# Reviewing the binder interface around Asp17 of a bacterial HIT-like protein

Asp17 was the most distinctive residue of this site: an acidic side chain in a target loop, Gly12 to Val18, that was otherwise mostly small or apolar. The target was a HIT-like protein from Bacteria, and the binder was an 81-residue minibinder. In the starting design, the binder's Lys53, Trp54 and Tyr58 all met Asp17 from one helix. Its N-terminal segment ran along the same loop, and other side chains reached a second target loop at Ile31 and Asn32. Every structure and outcome here was computed by a prediction model; none has been checked by experiment.

Changes such as K53F are always in the binder. Each mutant was compared with the reference, meaning the best design so far.

Target sequence: MKDCLFCKIVEGSIPADVVAETERVLAFDDINPVAPTHVLIIPKEHVADSVAEITSAEGGLLVEIFGAAAAIARDRGLDRGWRVVTNVGPAAGQTIFHLHFHLMGGWAEPQP

Starting design, the first reference: RRLRGNNEEIEYIVEHDLETDEYYIAGFEYDPEDDEYYPEFEPIPISKKTAEKWIRDYGYRLLEYEGGEPSYEEYNEFLRQ

The two are predicted to dock like this:
């Protein structure tokens, strides 16, 4: 059994505010947000620690993840702009080694 | 839009360290054989905004403290209330 925070959120032992859920994908609010909208979008299965490990086998899953991001962005009214970030490695700010994507938006001013 | 982690076997609480003004989510599993609560995971830092939302919207109880993390006995005293 993996000692992974996001796996524990998927199984329900750690609480999260769920924004969207499909058979393979879970999206929930970041518990330490850095943007007005800050949603984490993850595969429910621990398929990879980061995007560095992705192969063509995960192509359909990645389409589902980006589709979820776009749907959430529409539902949240992020028409002024939004971004999807995925970090690889500690130097890039990765602290949880379960493939995940940060959907961020809702700023009043353009971001660098 | 529902809180995930609504496990009836785990008692969730919000912690507030009054010295640092930091908030945490913690979870405990109750054992009826010895009438004690055991931590399910290491307390996880959460933002004040998240803590306030979870208390307000989901009814999590708030444990406030000063001078460091509560002891096992202090957690159990709180949880039995």
């Amino acid at each position: 059994m993996k000692d992974c925070l996001f796996c524990k959120i998927v199984e329900g032992s750690i609480p999260a505010d769920v924004v969207a859920e499909t058979e393979r994908v879970l999206a929930f609010d970041d518990i330490n947000p850095v943007a007005p909208t800050h949603v984490l979008i993850i595969p429910k299965e621990h398929v990879a620690d980061s995007v560095a490990e992705i192969t063509s086998a995960e192509g359909g899953l990645l389409v589902e993840i980006f589709g979820a991001a776009a749907a959430i962005a529409r539902d949240r009214g992020l028409d002024r702009g939004w971004r999807v970030v995925t970090n690889v490695g500690p130097a890039a700010g990765q602290t949880i080694f379960h493939l995940h994507f940060h959907l961020m938006g809702g700023w009043a001013e353009p971001q660098p | 839009r529902r809180l995930r982690g609504n496990n009836e076997e785990i008692e969730y609480i919000v912690e507030h360290d009054l010295e640092t003004d930091e908030y945490y989510i913690a979870g405990f599993e109750y054992d009826p054989e010895d009438d004690e609560y055991y931590p399910e995971f290491e307390p996880i830092p959460i933002s004040k905004k998240t803590a306030e939302k979870w208390i307000r919207d989901y009814g999590y109880r708030l444990l406030e403290y000063e001078g460091g993390e509560p002891s096992y006995e202090e957690y159990n005293e709180f949880l039995r209330q």

## The N-terminal segment and the helix facing Asp17

With R1I and K53F, binding came out much weaker than the reference's in the prediction. Lys53, on the first helix, had formed a salt bridge with target Asp17, while Arg1 sat near the like-charged Arg76. The model did not settle on a reliable placement for this mutant, so its new contacts could not be read. Phenylalanine has no charge to offer Asp17, which may have contributed. The reference stayed.

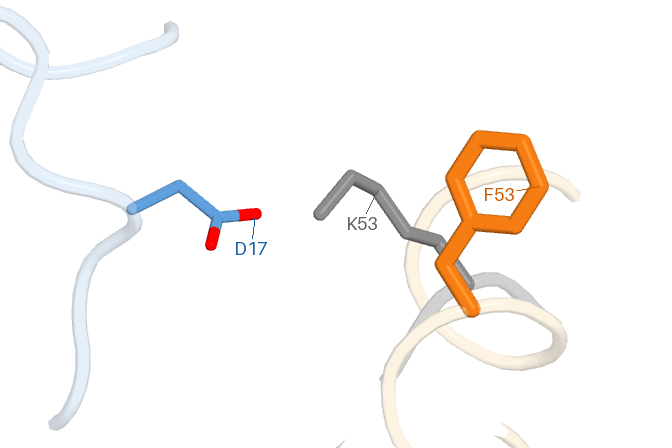
The K53F change beside target Asp17, with the mutant laid onto the earlier design's pose; old side chain gray, new one orange, target residues blue. Throughout, dashed lines are the polar contacts of just the one model drawn; the discussion ignores those that don't recur across predictions.

After R1E and I10V, the binder was predicted to bind far more loosely. Arg1 had been close to target Arg76, and Ile10, in a loop, had packed on Ser13. Glutamate removed the like charge near Arg76, yet the predicted complex still lost its definition. The old contacts do not explain so large a loss, and the two changes could not be separated. The reference was kept.

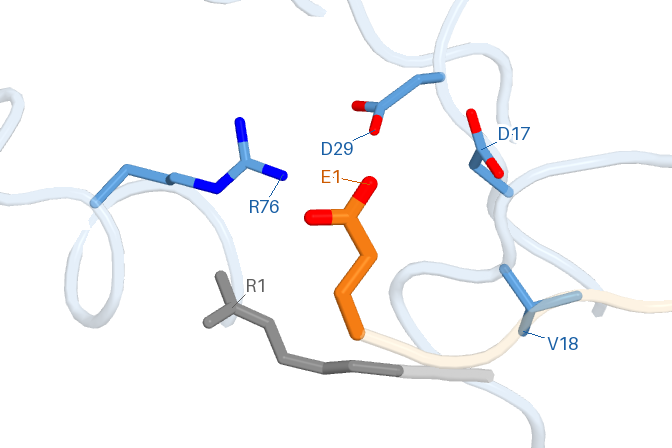
The R1E change, with target residues Asp17, Val18, Asp29 and Arg76.

R4Y came with S47A, and the mutant was flagged as probably far looser than the reference. Arg4 had been a hub: it formed a salt bridge with target Glu21, its side chain hydrogen-bonded to the backbone of Ile9 and Val10, and it packed on Val10, Val18 and Leu26. Ser47 had hydrogen-bonded with Ile31 and Asn32. Tyrosine cannot replace arginine's charge and alanine cannot replace serine's hydroxyl, so either change may have hurt. This mutant was dropped.

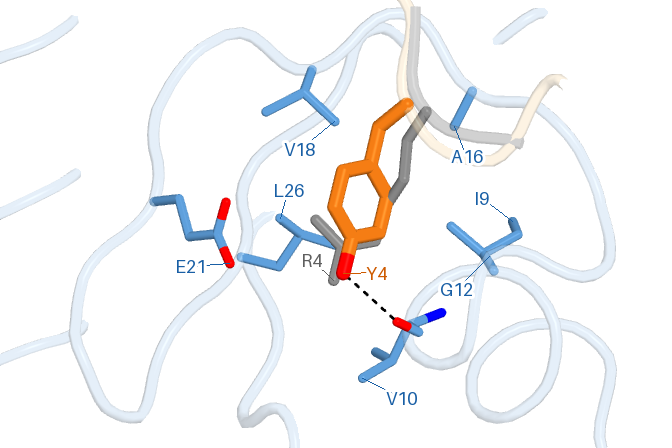
The R4Y change, among target residues Ile9, Val10, Gly12, Ala16, Val18, Glu21 and Leu26.

With L3Y and N7W, the predicted hold of the binder on the target loosened greatly. Leu3 had packed on target Pro15, Ala16 and Asp17, while Asn7 had made only marginal contact with Gly12. Both replacements were much larger, and crowding is a possible reason, but no dependable pose emerged to show it. The starting design remained the reference.

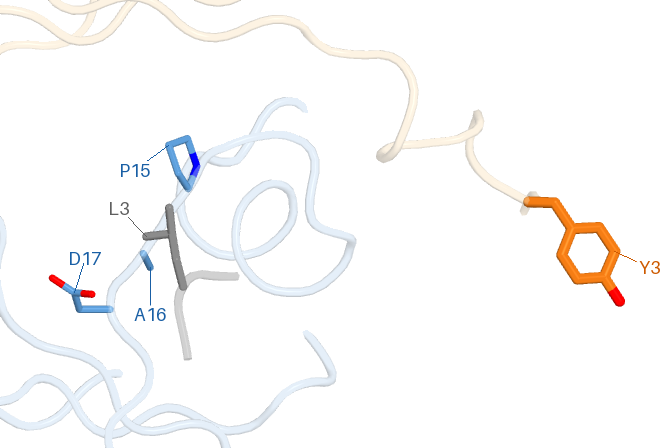
The L3Y change near target Pro15, Ala16 and Asp17, with the mutant laid onto the earlier design's pose.

## From Pro15 to Ile31 and Lys8

If L3F and I46M were tested together, they should come out far ahead of the reference, according to the prediction. Phe3 packed on the same three target residues as Leu3 had, and Met46, on a strand, still packed on Ile31. Arg4 gained packing on Ile9 and Gly12, while Trp54 lost its hydrogen bond to Asp17. A broader apolar surface at position 3 may have helped, though the gain belonged to the pair. Both changes were carried forward.

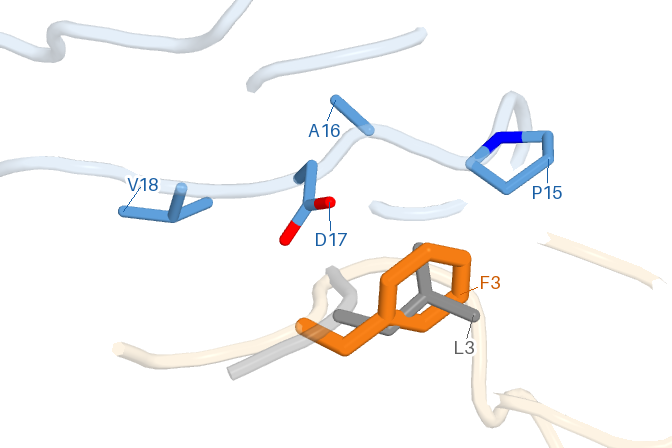
The L3F change, with target residues Pro15, Ala16, Asp17 and Val18.

With P45N and M46I, which returned position 46 to its original residue, predicted binding was weaker than the reference's. The contacts at both positions looked the same: residue 45 kept a hydrogen bond from its backbone to Asn32, and residue 46 still packed on Ile31. Elsewhere, Arg4 lost packing on Ile9 and Gly12, and Trp54 lost Ala16 but regained its hydrogen bond to Asp17. This mixed picture does not clearly explain the drop. Phe3 and Met46 stayed in the reference.

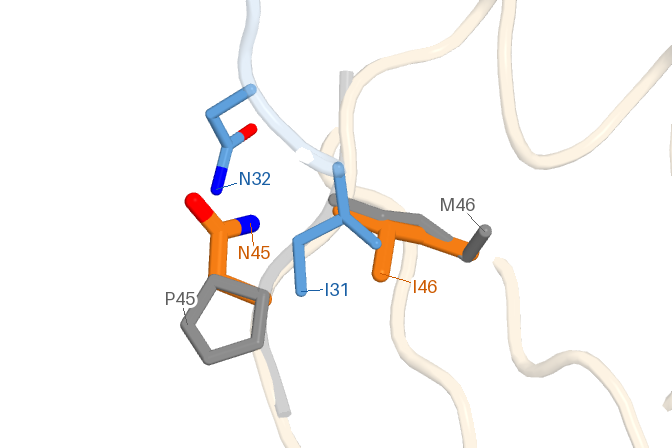
The P45N and M46I changes beside target Ile31 and Asn32.

After I25F and E40F, the binder was predicted to bind more tightly than the reference. Phe25, on a strand, packed on target Pro15 just as Ile25 had. Glu40, in a loop, had only grazed Lys8 and Ser13, whereas Phe40 packed on both. Trp54 again hydrogen-bonded to Asp17, although Arg4 lost two packing contacts and Ile10 lost Ser13. The added apolar surface at position 40 is a plausible source of the gain, but the changes were not tested apart. This mutant became the reference.

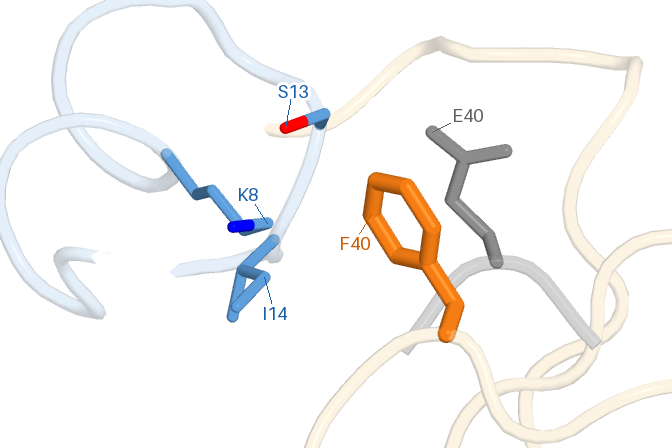
The E40F change, with target residues Lys8, Ser13 and Ile14.

## Trp54 and its neighbours

R2H came with W54Y, and this mutant was flagged as probably far looser than the reference. Trp54 had packed on target Pro15, Ala16 and Ile31 and hydrogen-bonded to Asp17; Tyr54 made only marginal contact with Asp17 and Ile31. His2 kept the backbone pairing with Val18 but lost Arg2's salt bridge with Glu21. The smaller aromatic ring at position 54 probably left much of that surface uncovered. The change was not kept.

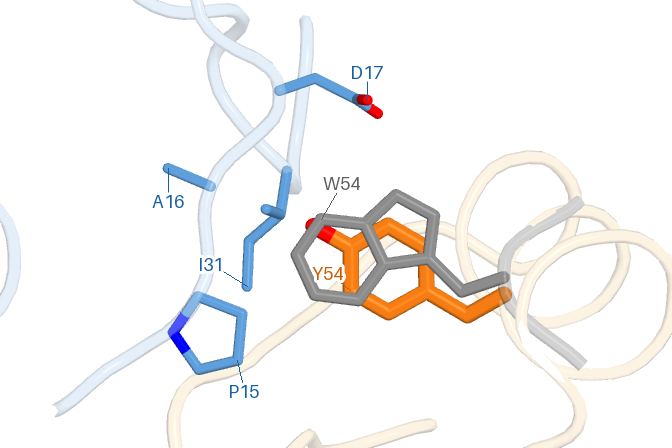
The W54Y change, with target residues Pro15, Ala16, Asp17 and Ile31.

With M46S and Y58H, the hold on the target loosened greatly in the model. Met46 had packed on Ile31, which Ser46 scarcely reached. Tyr58 had packed on Asp17 and hydrogen-bonded to it, but His58 made no steady contact. Serine is small and polar, a poor match for an isoleucine. Small gains by Arg4, Pro45 and Ser47 did not make up the difference, and the reference stood.

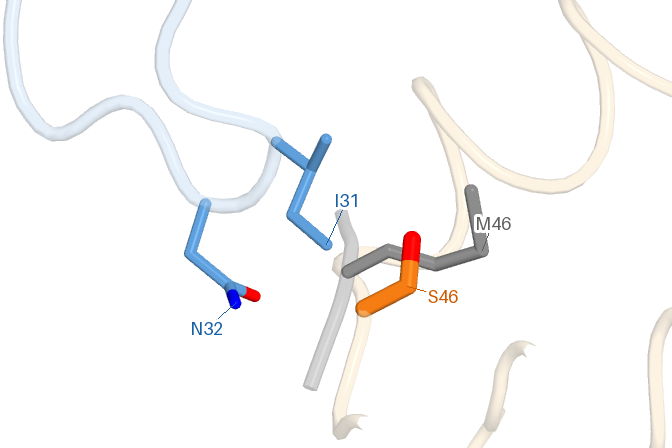
The M46S change beside target Ile31 and Asn32.

If F41K and K53V were tested, they should come out far behind the reference, by this prediction. Phe41, in a loop, had packed on target Ile14, and Lys53 still held its salt bridge with Asp17. The pair put a charge where an apolar contact had been and removed one where an acid was waiting. Either could have been costly, and no trustworthy pose showed which mattered more. Neither was adopted.

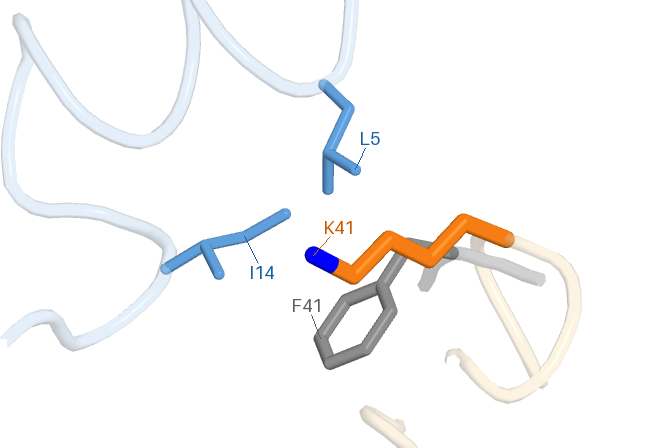
The F41K change near target Leu5 and Ile14, with the mutant laid onto the earlier design's pose.

## Along the loops at Gly12 and Asn32

With G5A and P45G, predicted binding was weaker than the reference's. Ala5 packed on target Pro15, which Gly5 had only brushed, and Asn7 gained packing on Ser13. Residue 45 stayed in slight contact with Ile31 and Asn32. The contacts therefore did not account for the loss; a more flexible backbone at Gly45 is one possibility. The reference kept Gly5 and Pro45.

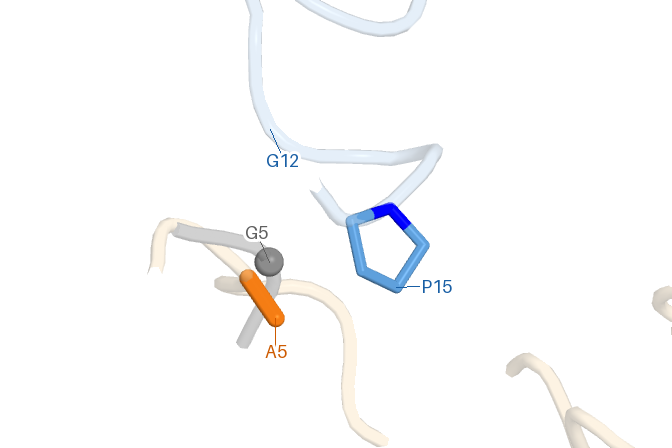
The G5A change, with target residues Gly12 and Pro15.

After P45M and W54V, the binder was expected to bind far more loosely. Pro45 had been a minor contact, but Trp54 still covered Pro15, Ala16 and Ile31 and hydrogen-bonded to Asp17. Valine has neither tryptophan's size nor its ability to hydrogen-bond, which may explain much of the loss, although the pose was too uncertain to read. The reference was unchanged.

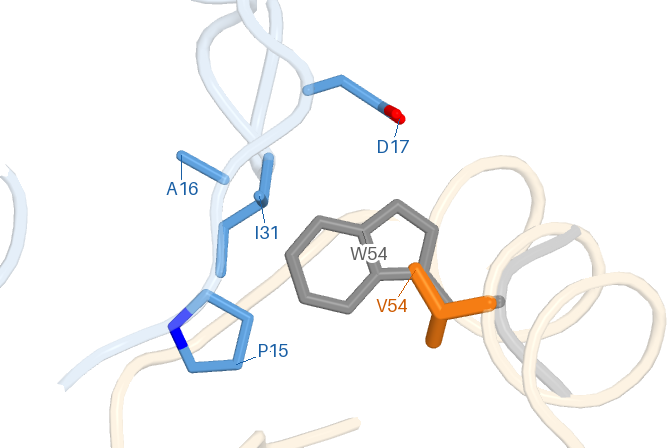
The W54V change near target Pro15, Ala16, Asp17 and Ile31, with the mutant laid onto the earlier design's pose.

N7Y came with K53Q, and the mutant was flagged as probably far looser than the reference. Asn7 had lightly touched Gly12 and Ser13, and Lys53 had paired with Asp17. Glutamine is polar but uncharged, so it could not restore that salt bridge. The bulkier Tyr7 may also have played a part, and the unsettled pose left the question open. Both changes were set aside.

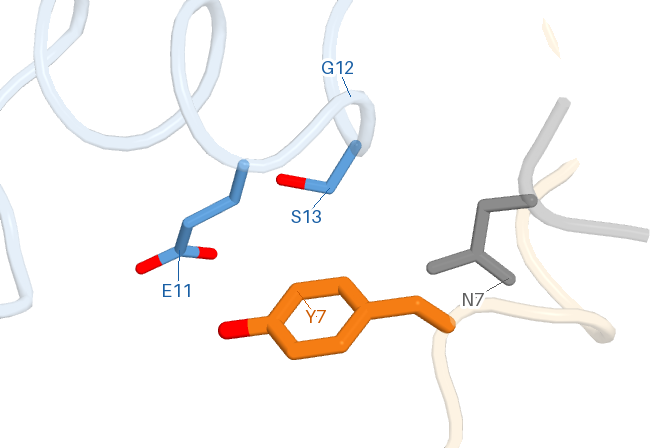
The N7Y change near target Glu11, Gly12 and Ser13, with the mutant laid onto the earlier design's pose.

With N7L and S47Q, the predicted hold loosened. Leu7 packed on target Ser13. Gln47 kept the backbone pairing with Ile31 and reached Pro33, packing there and hydrogen-bonding to its backbone, but the backbone hydrogen bond to Asn32 was gone. That loss may have outweighed the new contacts, though the evidence is thin. Asn7 and Ser47 stayed in the reference.

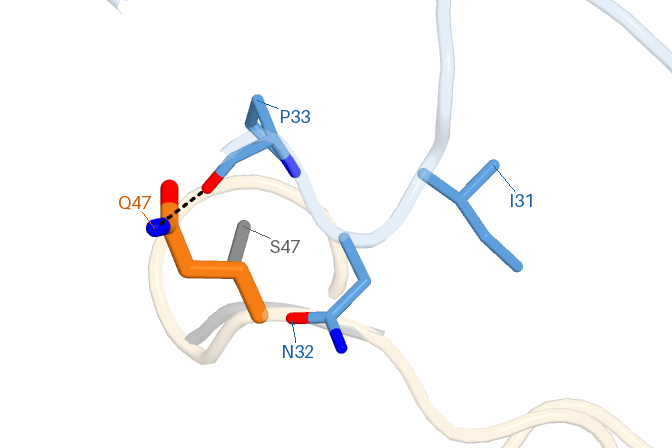
The S47Q change, with target residues Ile31, Asn32 and Pro33.

## Ser13, Asp17 and the N-terminal edge

If Y12F and Y58R were tested together, they should come out ahead of the reference, according to the model. Phe12, on a strand, gave up Tyr12's hydrogen bond to the backbone of Ser13 and packed on Ile14 and Pro15. Arg58 replaced Tyr58's hydrogen bond to Asp17 with a salt bridge and added one to the backbone of Ala16. Phe3, however, lost its firm packing on the loop. Positive charge facing Asp17 is the likeliest benefit, without proof that it acted alone. This mutant became the reference.

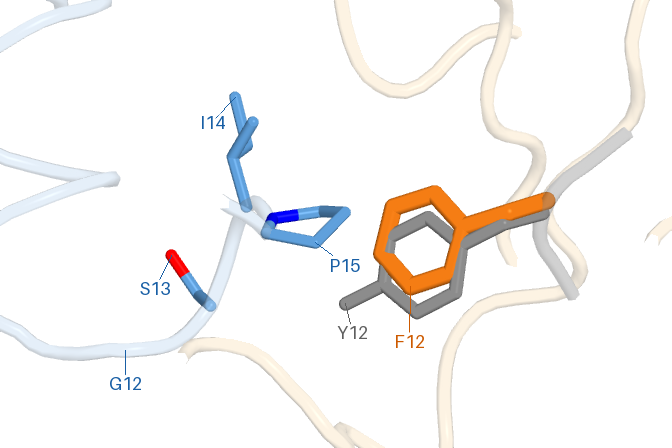
The Y12F change, with target residues Gly12, Ser13, Ile14 and Pro15.

With R2Q and F3M, predicted binding was about equal to the reference's. Gln2 kept the backbone pairing with Val18 but lost Arg2's packing there. Met3, like Phe3 in this reference, only skimmed Ala16 and Asp17, so there was little packing left to lose. Asn7 lost its contact with Ser13. With no clear gain, the reference remained.

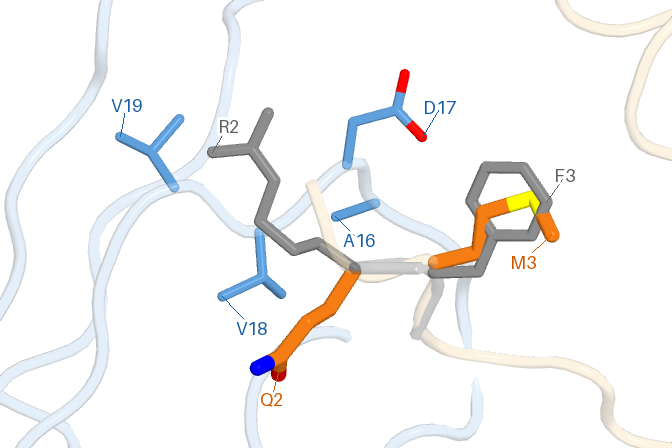
The R2Q and F3M changes, with target residues Ala16, Asp17, Val18 and Val19.

The overall best was therefore the mutant that added Y12F and Y58R to L3F, I46M, I25F and E40F. It was predicted to bind far better than the starting design.

Final design: RRFRGNNEEIEFIVEHDLETDEYYFAGFEYDPEDDEYYPFFEPIPMSKKTAEKWIRDRGYRLLEYEGGEPSYEEYNEFLRQ

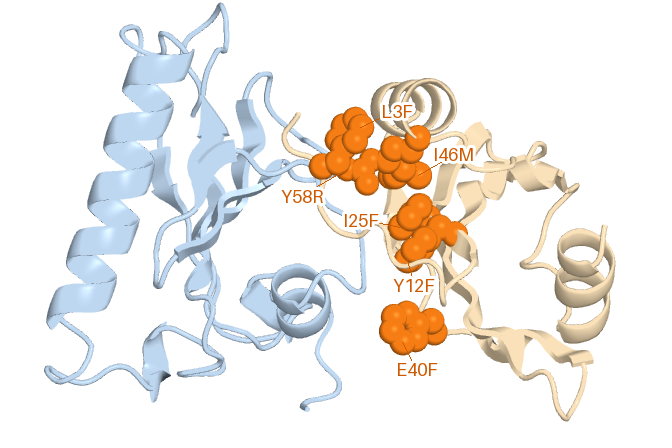
The whole final complex, with the target pale blue, the binder pale orange, and the side chains that differ from the start shown as orange spheres.

## What this target wants from a binder

The predictions favored positive charge around Asp17. Lys53 formed a salt bridge there, and every mutant that replaced it fell far behind, though always with a second change. Arg58 was part of a gain, whereas His58 was part of a large loss. Trp54 looked equally hard to replace: tyrosine and valine both appeared in much weaker mutants.

Arg4, which met Glu21 and the nearby backbone, was best left alone on the one test available. Near Lys8, Ser13, Ile14 and Pro15, the favored side chains were aromatic and apolar: Phe12, Phe25, Phe40 and Phe41. Opposite Ile31, methionine at position 46 was favored and serine was not, while Ser47 was best kept.

The predictions advised against large side chains at position 7 and against replacing Pro45, although companion changes blur both lessons. Position 3 depended on its surroundings: phenylalanine arrived with a large gain, but methionine did about as well once that packing had faded.